The binder in this run covered a patch of β-strands and neighboring loops on a C2 domain-containing protein from flowering plants (Mesangiospermae). The patch mixed leucines and aromatic side chains with several arginines, and a 67-residue minibinder met it with its first helix, its first strand and a loop.

Target sequence: MEGRRRRRRDRSEKMMQDKLASLEITVLSAEDLTHSRRPVKKNAFVIVRTGSRTHASTSPHTDGGSFPRWNQKLRLSLPRSSRSIAVEVRCKTGPDERVLGEVSIPVSEFYGSELRLPSDYLHFLSYRLRDRRGERNGIINLSIRAHGVQVSVHRPAPAPAFYSRAPGRPDSAGVAVGIPMPSYRYTA

Starting binder: MLSDEELDELALKLAKKLKEKFGINKLKFLPFIIDKDIVRIRIKDDDNGSPVIEFEIDIEELKELVK

In silico complex, binder last:
């Protein structure tokens, strides 16, 4: 009567059944890319990593300069263990590759029941890139759709939609004083 | 219903208008969320900061706004 132990071992080895999602990531464009404070001339490309062994990259943009526009869709698995995805922009100069900048995007920005969004929601994300010294270098624009919804961790998604959505969320909203009160319809 | 390409184009146009309104250096992070009928827009000051402002707008109103 030893069959029970084998199921435990199988569960560990089959944790791929607990893969969180499949991601469709469209790498749209980057802005204001520099290398050694000079505008990047060409051959910028983007690497996206969702785990230690899961990554994909765009083609180099041969002539986009400092404002490349790829419009390239990448498909990646999102492992259950991943709390963020890494986006790194490089340029290729002959045999050399230079890291121009990177950003780590929390998975919670585009996935999870805390968002209270349809499973097929298309997220647009625009993030500042930082170089190896932590200095700002450009912006990356991308969109993400996740398929294969997984349950969030143990919480029943406590009303997250309105915490920060309450117009005038104290400190966060205070920082945005540069944006006038919108005339749009509100939701909360 | 808009395609992914059309939604991406709308998002980029909105980002451009927001950068123009507030200056390029002020709008360095513009994460926002797009849906079929309602676009939720979330603007951040830094890569890892809380949203500076968040609002929702009807997709048809967004199209008019970014024309």
């Amino acid at each position: 009567m030893e069959g029970r132990r084998r199921r435990r071992r199988d569960r560990s080895e089959k944790m791929m059944q607990d893969k969180l999602a499949s991601l469709e990531i469209t790498v749209l464009s980057a802005e204001d890319l520099t290398h050694s404070r000079r505008p990047v001339k060409k051959n910028a490309f983007v690497i996206v990593r969702t785990g230690s062994r899961t990554h994909a990259s765009t083609s180099p943009h041969t002539d986009g300069g400092s404002f490349p526009r790829w419009n390239q869709k990448l498909r990646l698995s999102l492992p259950r263990s991943s709390r963020s995805i890494a986006v790194e922009v490089r340029c290729k100069t002959g045999p050399d590759e230079r890291v121009l900048g990177e950003v780590s995007i929390p998975v919670s920005e585009f996935y999870g029941s805390e968002l209270r969004l349809p499973s097929d929601y298309l997220h647009f994300l625009s993030y500042r890139l930082r170089d190896r010294r932590g200095e700002r270098n450009g912006i990356i624009n991308l969109s993400i759709r996740a398929h294969g919804v997984q349950v969030s961790v143990h919480r029943p998604a406590p009303a997250p939609a309105f915490y920060s959505r309450a117009p005038g969320r104290p400190d966060s909203a205070g920082v945005a004083v540069g944006i006038p009160m919108p005339s749009y319809r509100y939701t909360a | 219903m808009l395609s992914d390409e059309e939604l991406d184009e709308l998002a980029l146009k909105l980002a451009k208008k927001l950068k123009e309104k507030f200056g390029i250096n002020k709008l360095k992070f513009l994460p926002f969320i797009i849906d079929k009928d309602i676009v939720r827009i979330r603007i951040k000051d830094d890569d890892n900061g809380s949203p500076v402002i968040e609002f929702e707008i009807d997709i048809e109103e967004l199209k008019e706004l970014v024309k």

All structures and rankings here came from computed predictions of the interface, not from binding measurements. At each step, a script made one or more replacements in the template, the best binder so far, and the variant was compared with it.

## Step 1: I33->R

In the binder's first strand, I33 rested against target L117, Y121 and H123, and its backbone hydrogen-bonded to Y121. With I33->R, the design ranked far lower. No reliable binding arrangement emerged, so the long, charged arginine may have been a poor fit for this partly hydrophobic spot.

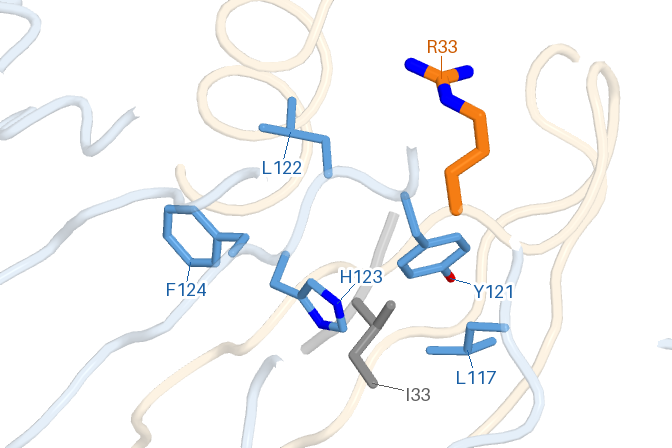
I33->R overlaid on the template's pose near target L117, Y121 and H123, with the old side chain gray, the new one orange and target residues blue. Each close-up shows one of several predicted models, with close polar atoms joined by dashes; only those that persist from model to model count as bonds in the text.

## Step 2: F32->N

Next door, binder F32 held target F124 through both side-chain packing and a hydrogen bond between backbones. F32->N was far inferior by the score. The prediction again failed to place the binder with confidence, probably because a small polar amide could not supply a nonpolar surface for F124.

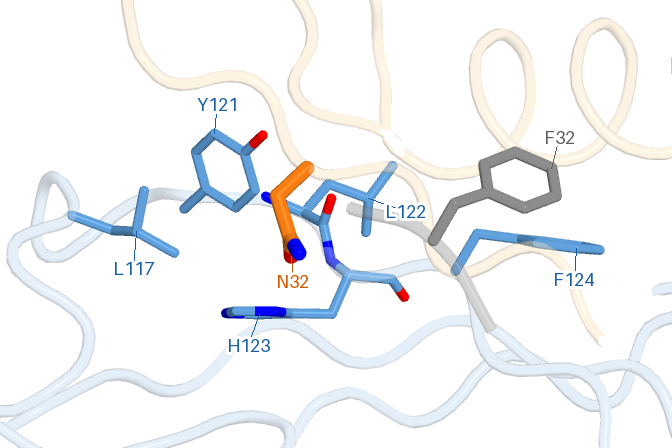
F32->N overlaid on the template's pose near target H123 and F124.

## Step 3: D8->N

D8->N removed a charge from the binder's first helix, where the aspartate touched target L28 and hydrogen-bonded to S143. The variant ranked higher and became the template. Asparagine kept both contacts, while the binder shifted and its I33 lost the backbone hydrogen bond to target Y121. A neutral amide may have been easier to bury beside a leucine.

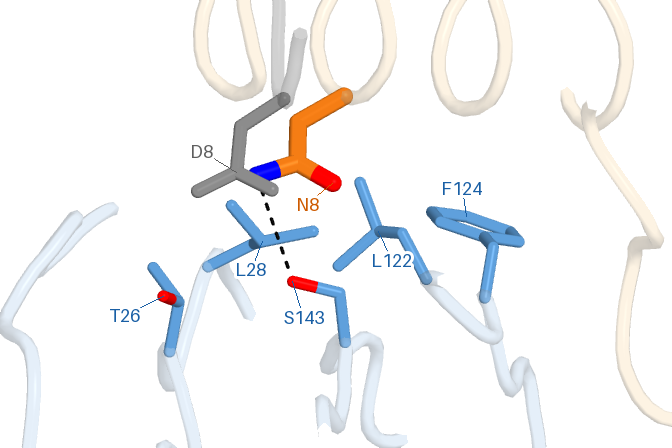
D8->N beside target L28 and S143.

## Step 4: K26->W, K28->I, I33->K

Binder loop residue K26 grazed target R128 and R136, K28 grazed S126 and Y127, and I33 lay against L117 and Y121. Together, K26->W, K28->I and I33->K ranked about level with the template, which stayed.

In a shifted pose, I28 packed against target L125 and Y127, W26 only brushed R128, and K33 only brushed Y121. Binder F32 lost its hold on target F124. Gains and losses may have cancelled, and a positive charge at 33 was evidently not always ruinous.

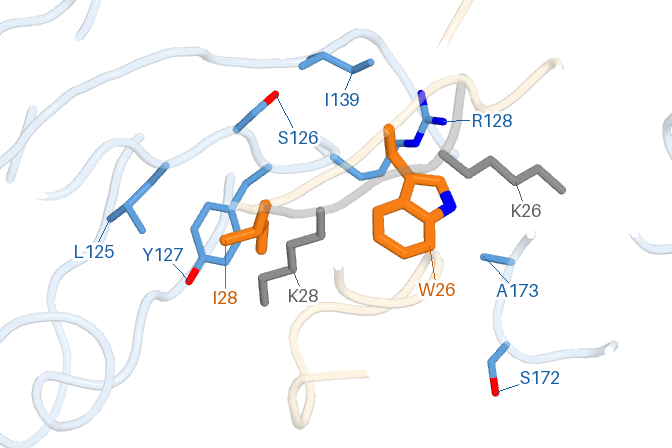
K28->I and K26->W near target L125, Y127 and R128.

## Step 5: I34->R, E54->I

Binder I34 made a backbone hydrogen bond to target Y121, and E54, in the third strand, lightly touched target T187. The pairing of I34->R with E54->I was inferior by the score. Neither new residue kept a stable contact, and the binder moved, separating its F32 from target F124. That loosening of the strand was a plausible cause, though either replacement could have been responsible.

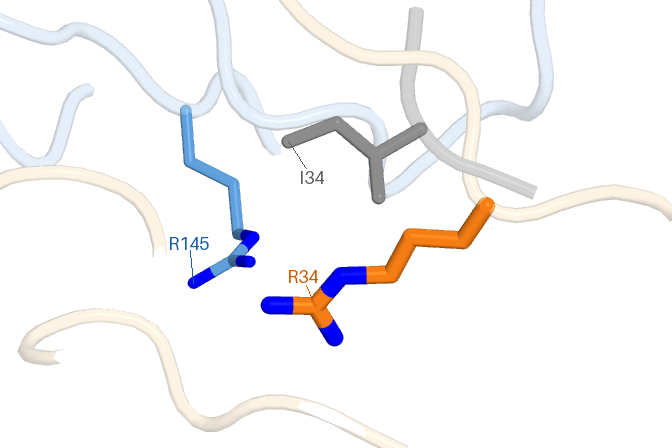
I34->R with target R145.

## Step 6: K19->R, F29->S, F32->I

Helix residue K19 formed a salt bridge with target E31. On the strand, F29 skimmed target L125, S126 and Y127, while F32 gripped F124. Combining K19->R, F29->S and F32->I gave a design that was superior by the score, and all three were carried forward.

The pose changed, and R19 hydrogen-bonded to the side chain and backbone of target S126 and lay against I139, despite the like charge of R128 nearby. S29 settled against target Y127, and I32 preserved both links to F124. Arginine's several hydrogen-bond donors may have helped, but this step could not divide the credit.

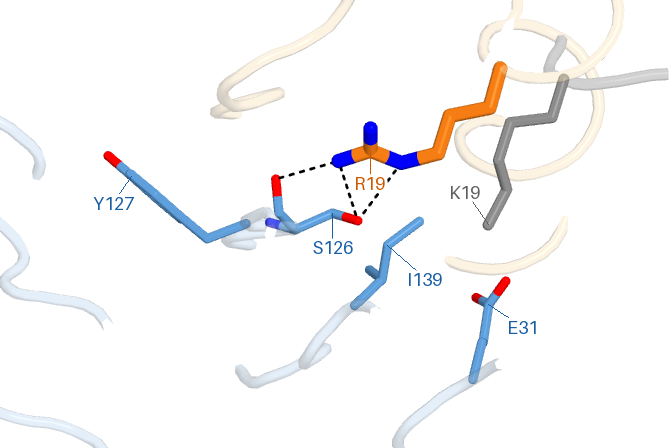
K19->R among target E31, S126, Y127 and I139.

## Step 7: D35->N

Binder D35 leaned on target Y121 and hydrogen-bonded to it. D35->N ranked higher, making it the new template. Asparagine made the same two contacts, which left the gain unexplained.

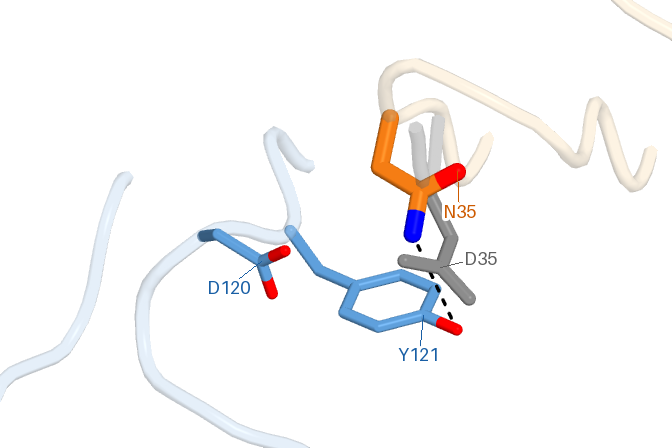
D35->N beside target D120 and Y121.

## Step 8: I32->F

I32->F restored the original residue where isoleucine packed against target F124 and paired with its backbone. This design ranked lower. Phenylalanine kept both interactions, but the pose shifted, suggesting that the compact isoleucine fitted this template better than a ring did.

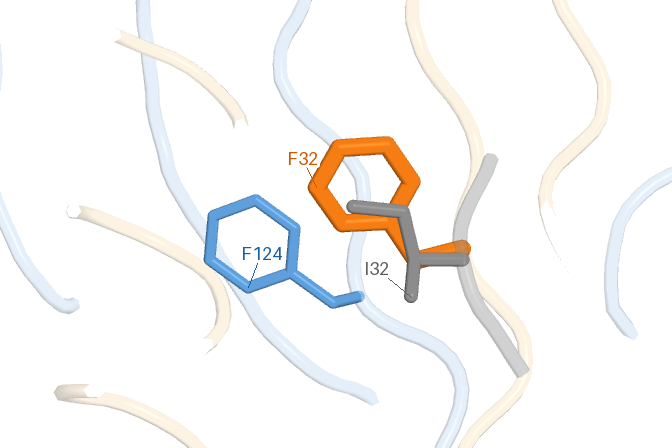
I32->F beside target F124.

## Step 9: I32->T

I32->T put a smaller, likewise branched side chain at the same contact with target F124. By the score, it was far inferior. Threonine only grazed target H123 and F124, and binder R19 lost its bond to the S126 backbone. Taken with asparagine in step 2, this suggested that position 32 needed hydrophobic bulk, which branching alone could not provide.

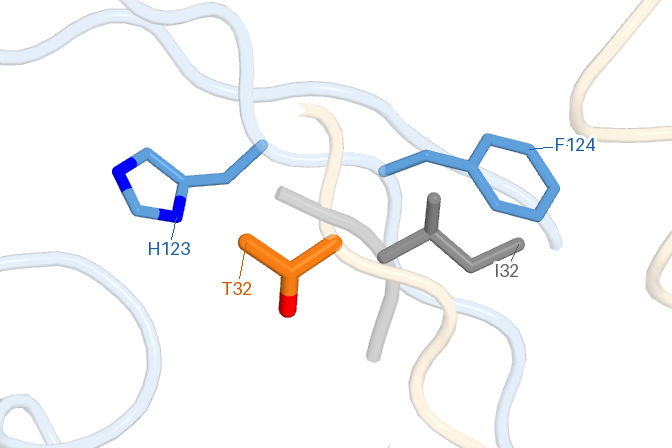
I32->T beside target H123 and F124.

## Step 10: S29->M, L30->F, P31->A

Along the binder's strand, S29 touched target Y127, L30 paired with the backbone of S126, and P31 sat against L125. S29->M, L30->F and P31->A together left the rank essentially unchanged, and none was kept. All three new residues made only faint contact, and binder R19 lost its bond to the target S126 backbone. The contacts did not explain why the rank held.

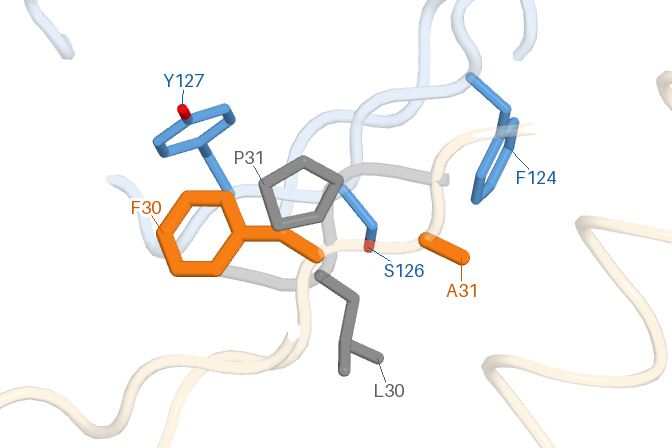
L30->F and P31->A near target F124, S126 and Y127.

## Step 11: A11->W, I33->Y

Helix residue A11 faced target F124, while I33 packed against target Y121 and H123. With A11->W and I33->Y, the binder ranked far lower. W11 still reached F124, but Y33 barely met target Y121 and L122. As the pose shifted, binder N35 lost its hydrogen bond to Y121, and R19 its bond to the S126 backbone. One or both large rings may have crowded the interface.

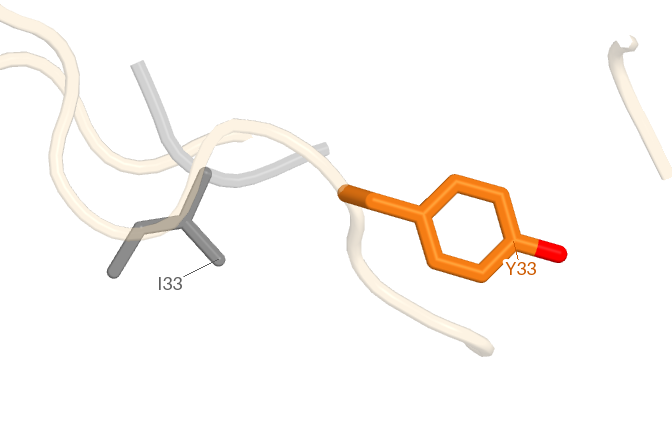
I33->Y, with no target residue close enough to be drawn.

## Step 12: D46->E

D46->E lengthened an acidic binder loop residue that formed salt bridges with target R130 and R136. The result was comparable by the score, so the template stood. Glutamate reached target R128 as well, but an extra bridge from a flexible side chain may have been worth little.

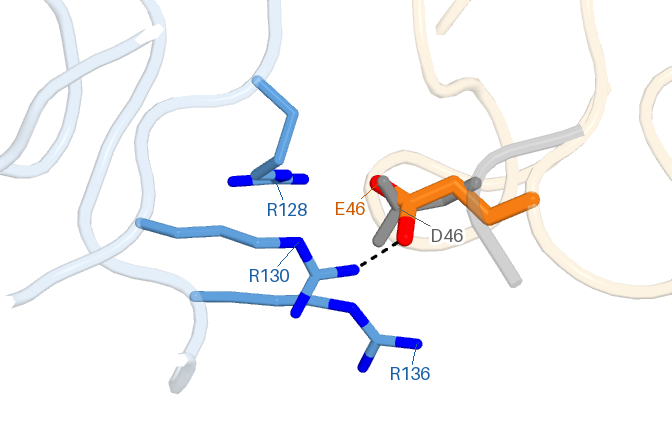
D46->E among target R128, R130 and R136.

## Step 13: A15->S, D46->E

Binder A15 lay against target F124, and D46 bridged to target R130 and R136. A15->S with D46->E ranked about the same and was not adopted. Both positions kept those contacts, although binder N35 lost its hydrogen bond to target Y121. Since D46->E alone had been neutral, serine appeared to be tolerated at 15, perhaps because it was nearly as small as alanine.

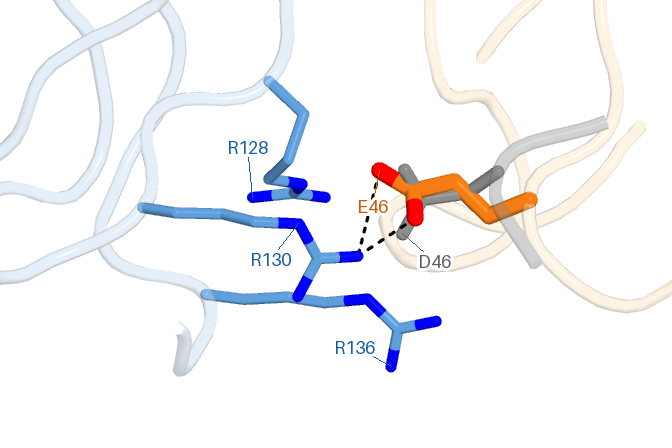
D46->E near target R128, R130 and R136.

## Step 14: R42->I

In the binder's second strand, R42 made only glancing contact with target E109. R42->I proved superior by the score and entered the template. Isoleucine had no lasting target contact. Elsewhere, binder N25 gained a backbone hydrogen bond to target R136, and N35 lost its hydrogen bond to Y121. The benefit was presumably indirect, perhaps reflecting isoleucine's preference for strands.

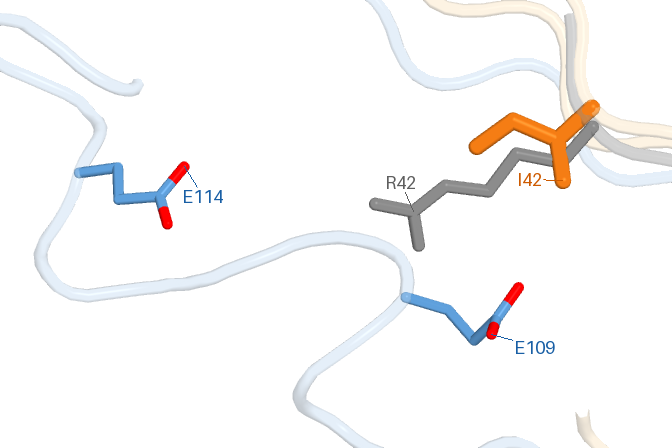
R42->I near target E109 and E114.

## Step 15: K28->D, N35->D

Binder K28 paired backbone to backbone with target R128, and N35 rested on target Y121. K28->D and N35->D together ranked higher, and both were kept, undoing step 7.

D28 retained the backbone bond, packed against R128 and formed salt bridges with target R128, R130 and R136. D35 still rested on Y121, while binder D46 gave up its bridge to R130. Turning a positive charge negative beside three arginines was the likeliest explanation, although K28->D was never tested alone.

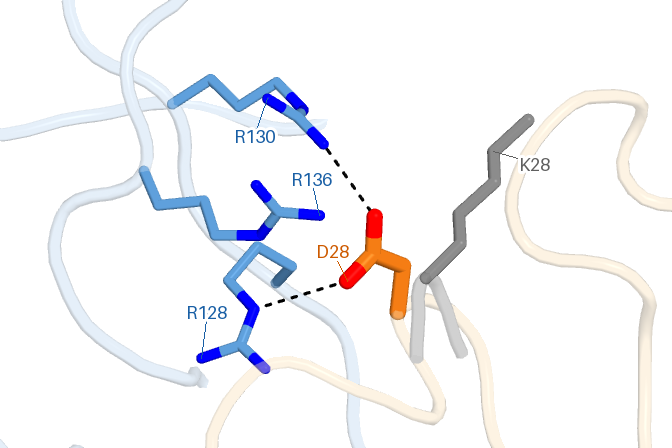
K28->D among target R128, R130 and R136.

## Step 16: D28->A, S29->N, E54->L

Binder D28 engaged those three arginines, S29 touched target Y127, and E54 now packed against target Y186. The trio D28->A, S29->N and E54->L was far inferior by the score.

In the altered pose, A28 kept only the backbone bond to target R128. N29 stayed on Y127 and added a hydrogen bond to the R128 backbone, while L54 had no consistent contact. The missing salt bridges probably mattered, though the other replacements could have contributed.

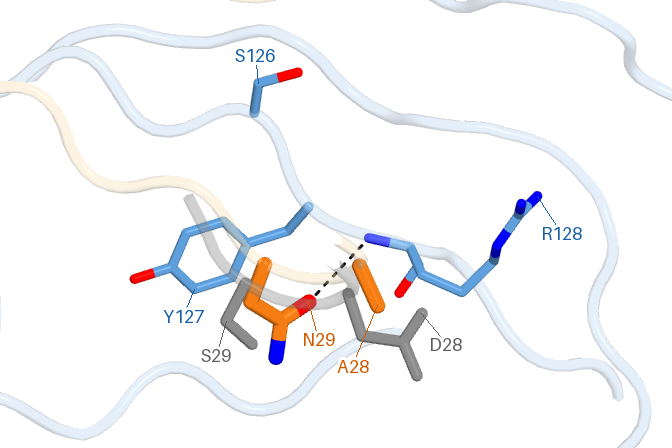
D28->A and S29->N near target S126, Y127 and R128.

## What this target wanted

The best design came from step 15. It ranked far higher than the start, with a confidently predicted interface, and carried D8->N, K19->R, K28->D, F29->S, F32->I and R42->I.

Final binder: MLSDEELNELALKLAKKLREKFGINKLDSLPIIIDKDIVRIIIKDDDNGSPVIEFEIDIEELKELVK

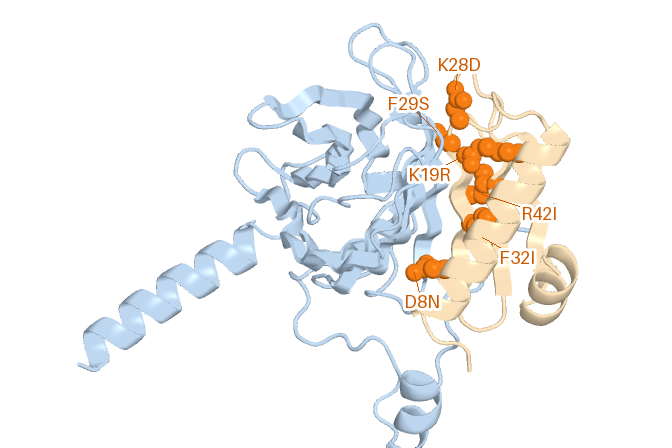
The final complex, with the target pale blue, the binder pale orange and side chains that differ from the start as orange spheres.

The predictions favored a binder strand paired with the target's backbone: L30 with S126, I32 with F124 and I34 with L122. Binder position 32 gave the clearest lesson, with isoleucine ahead of phenylalanine and small polar residues far behind. Isoleucine also suited 33, against target Y121 and H123.

On the binder's helix, A11, L12 and A15 covered target F124. Neutral asparagine was preferred to aspartate at 8, beside target L28 and S143, and the favored design had arginine at 19 bonding to target S126. It also offered an acid at 28 to target R128, R130 and R136, and isoleucine at 42, just off the interface.

The predictions argued against small polar residues at binder position 32 and arginine at 33. Less certainly, since these came in combinations, they disfavored large aromatics at 11 and 33, arginine at 34, losing the acid at 28, and hydrophobic replacements for E54.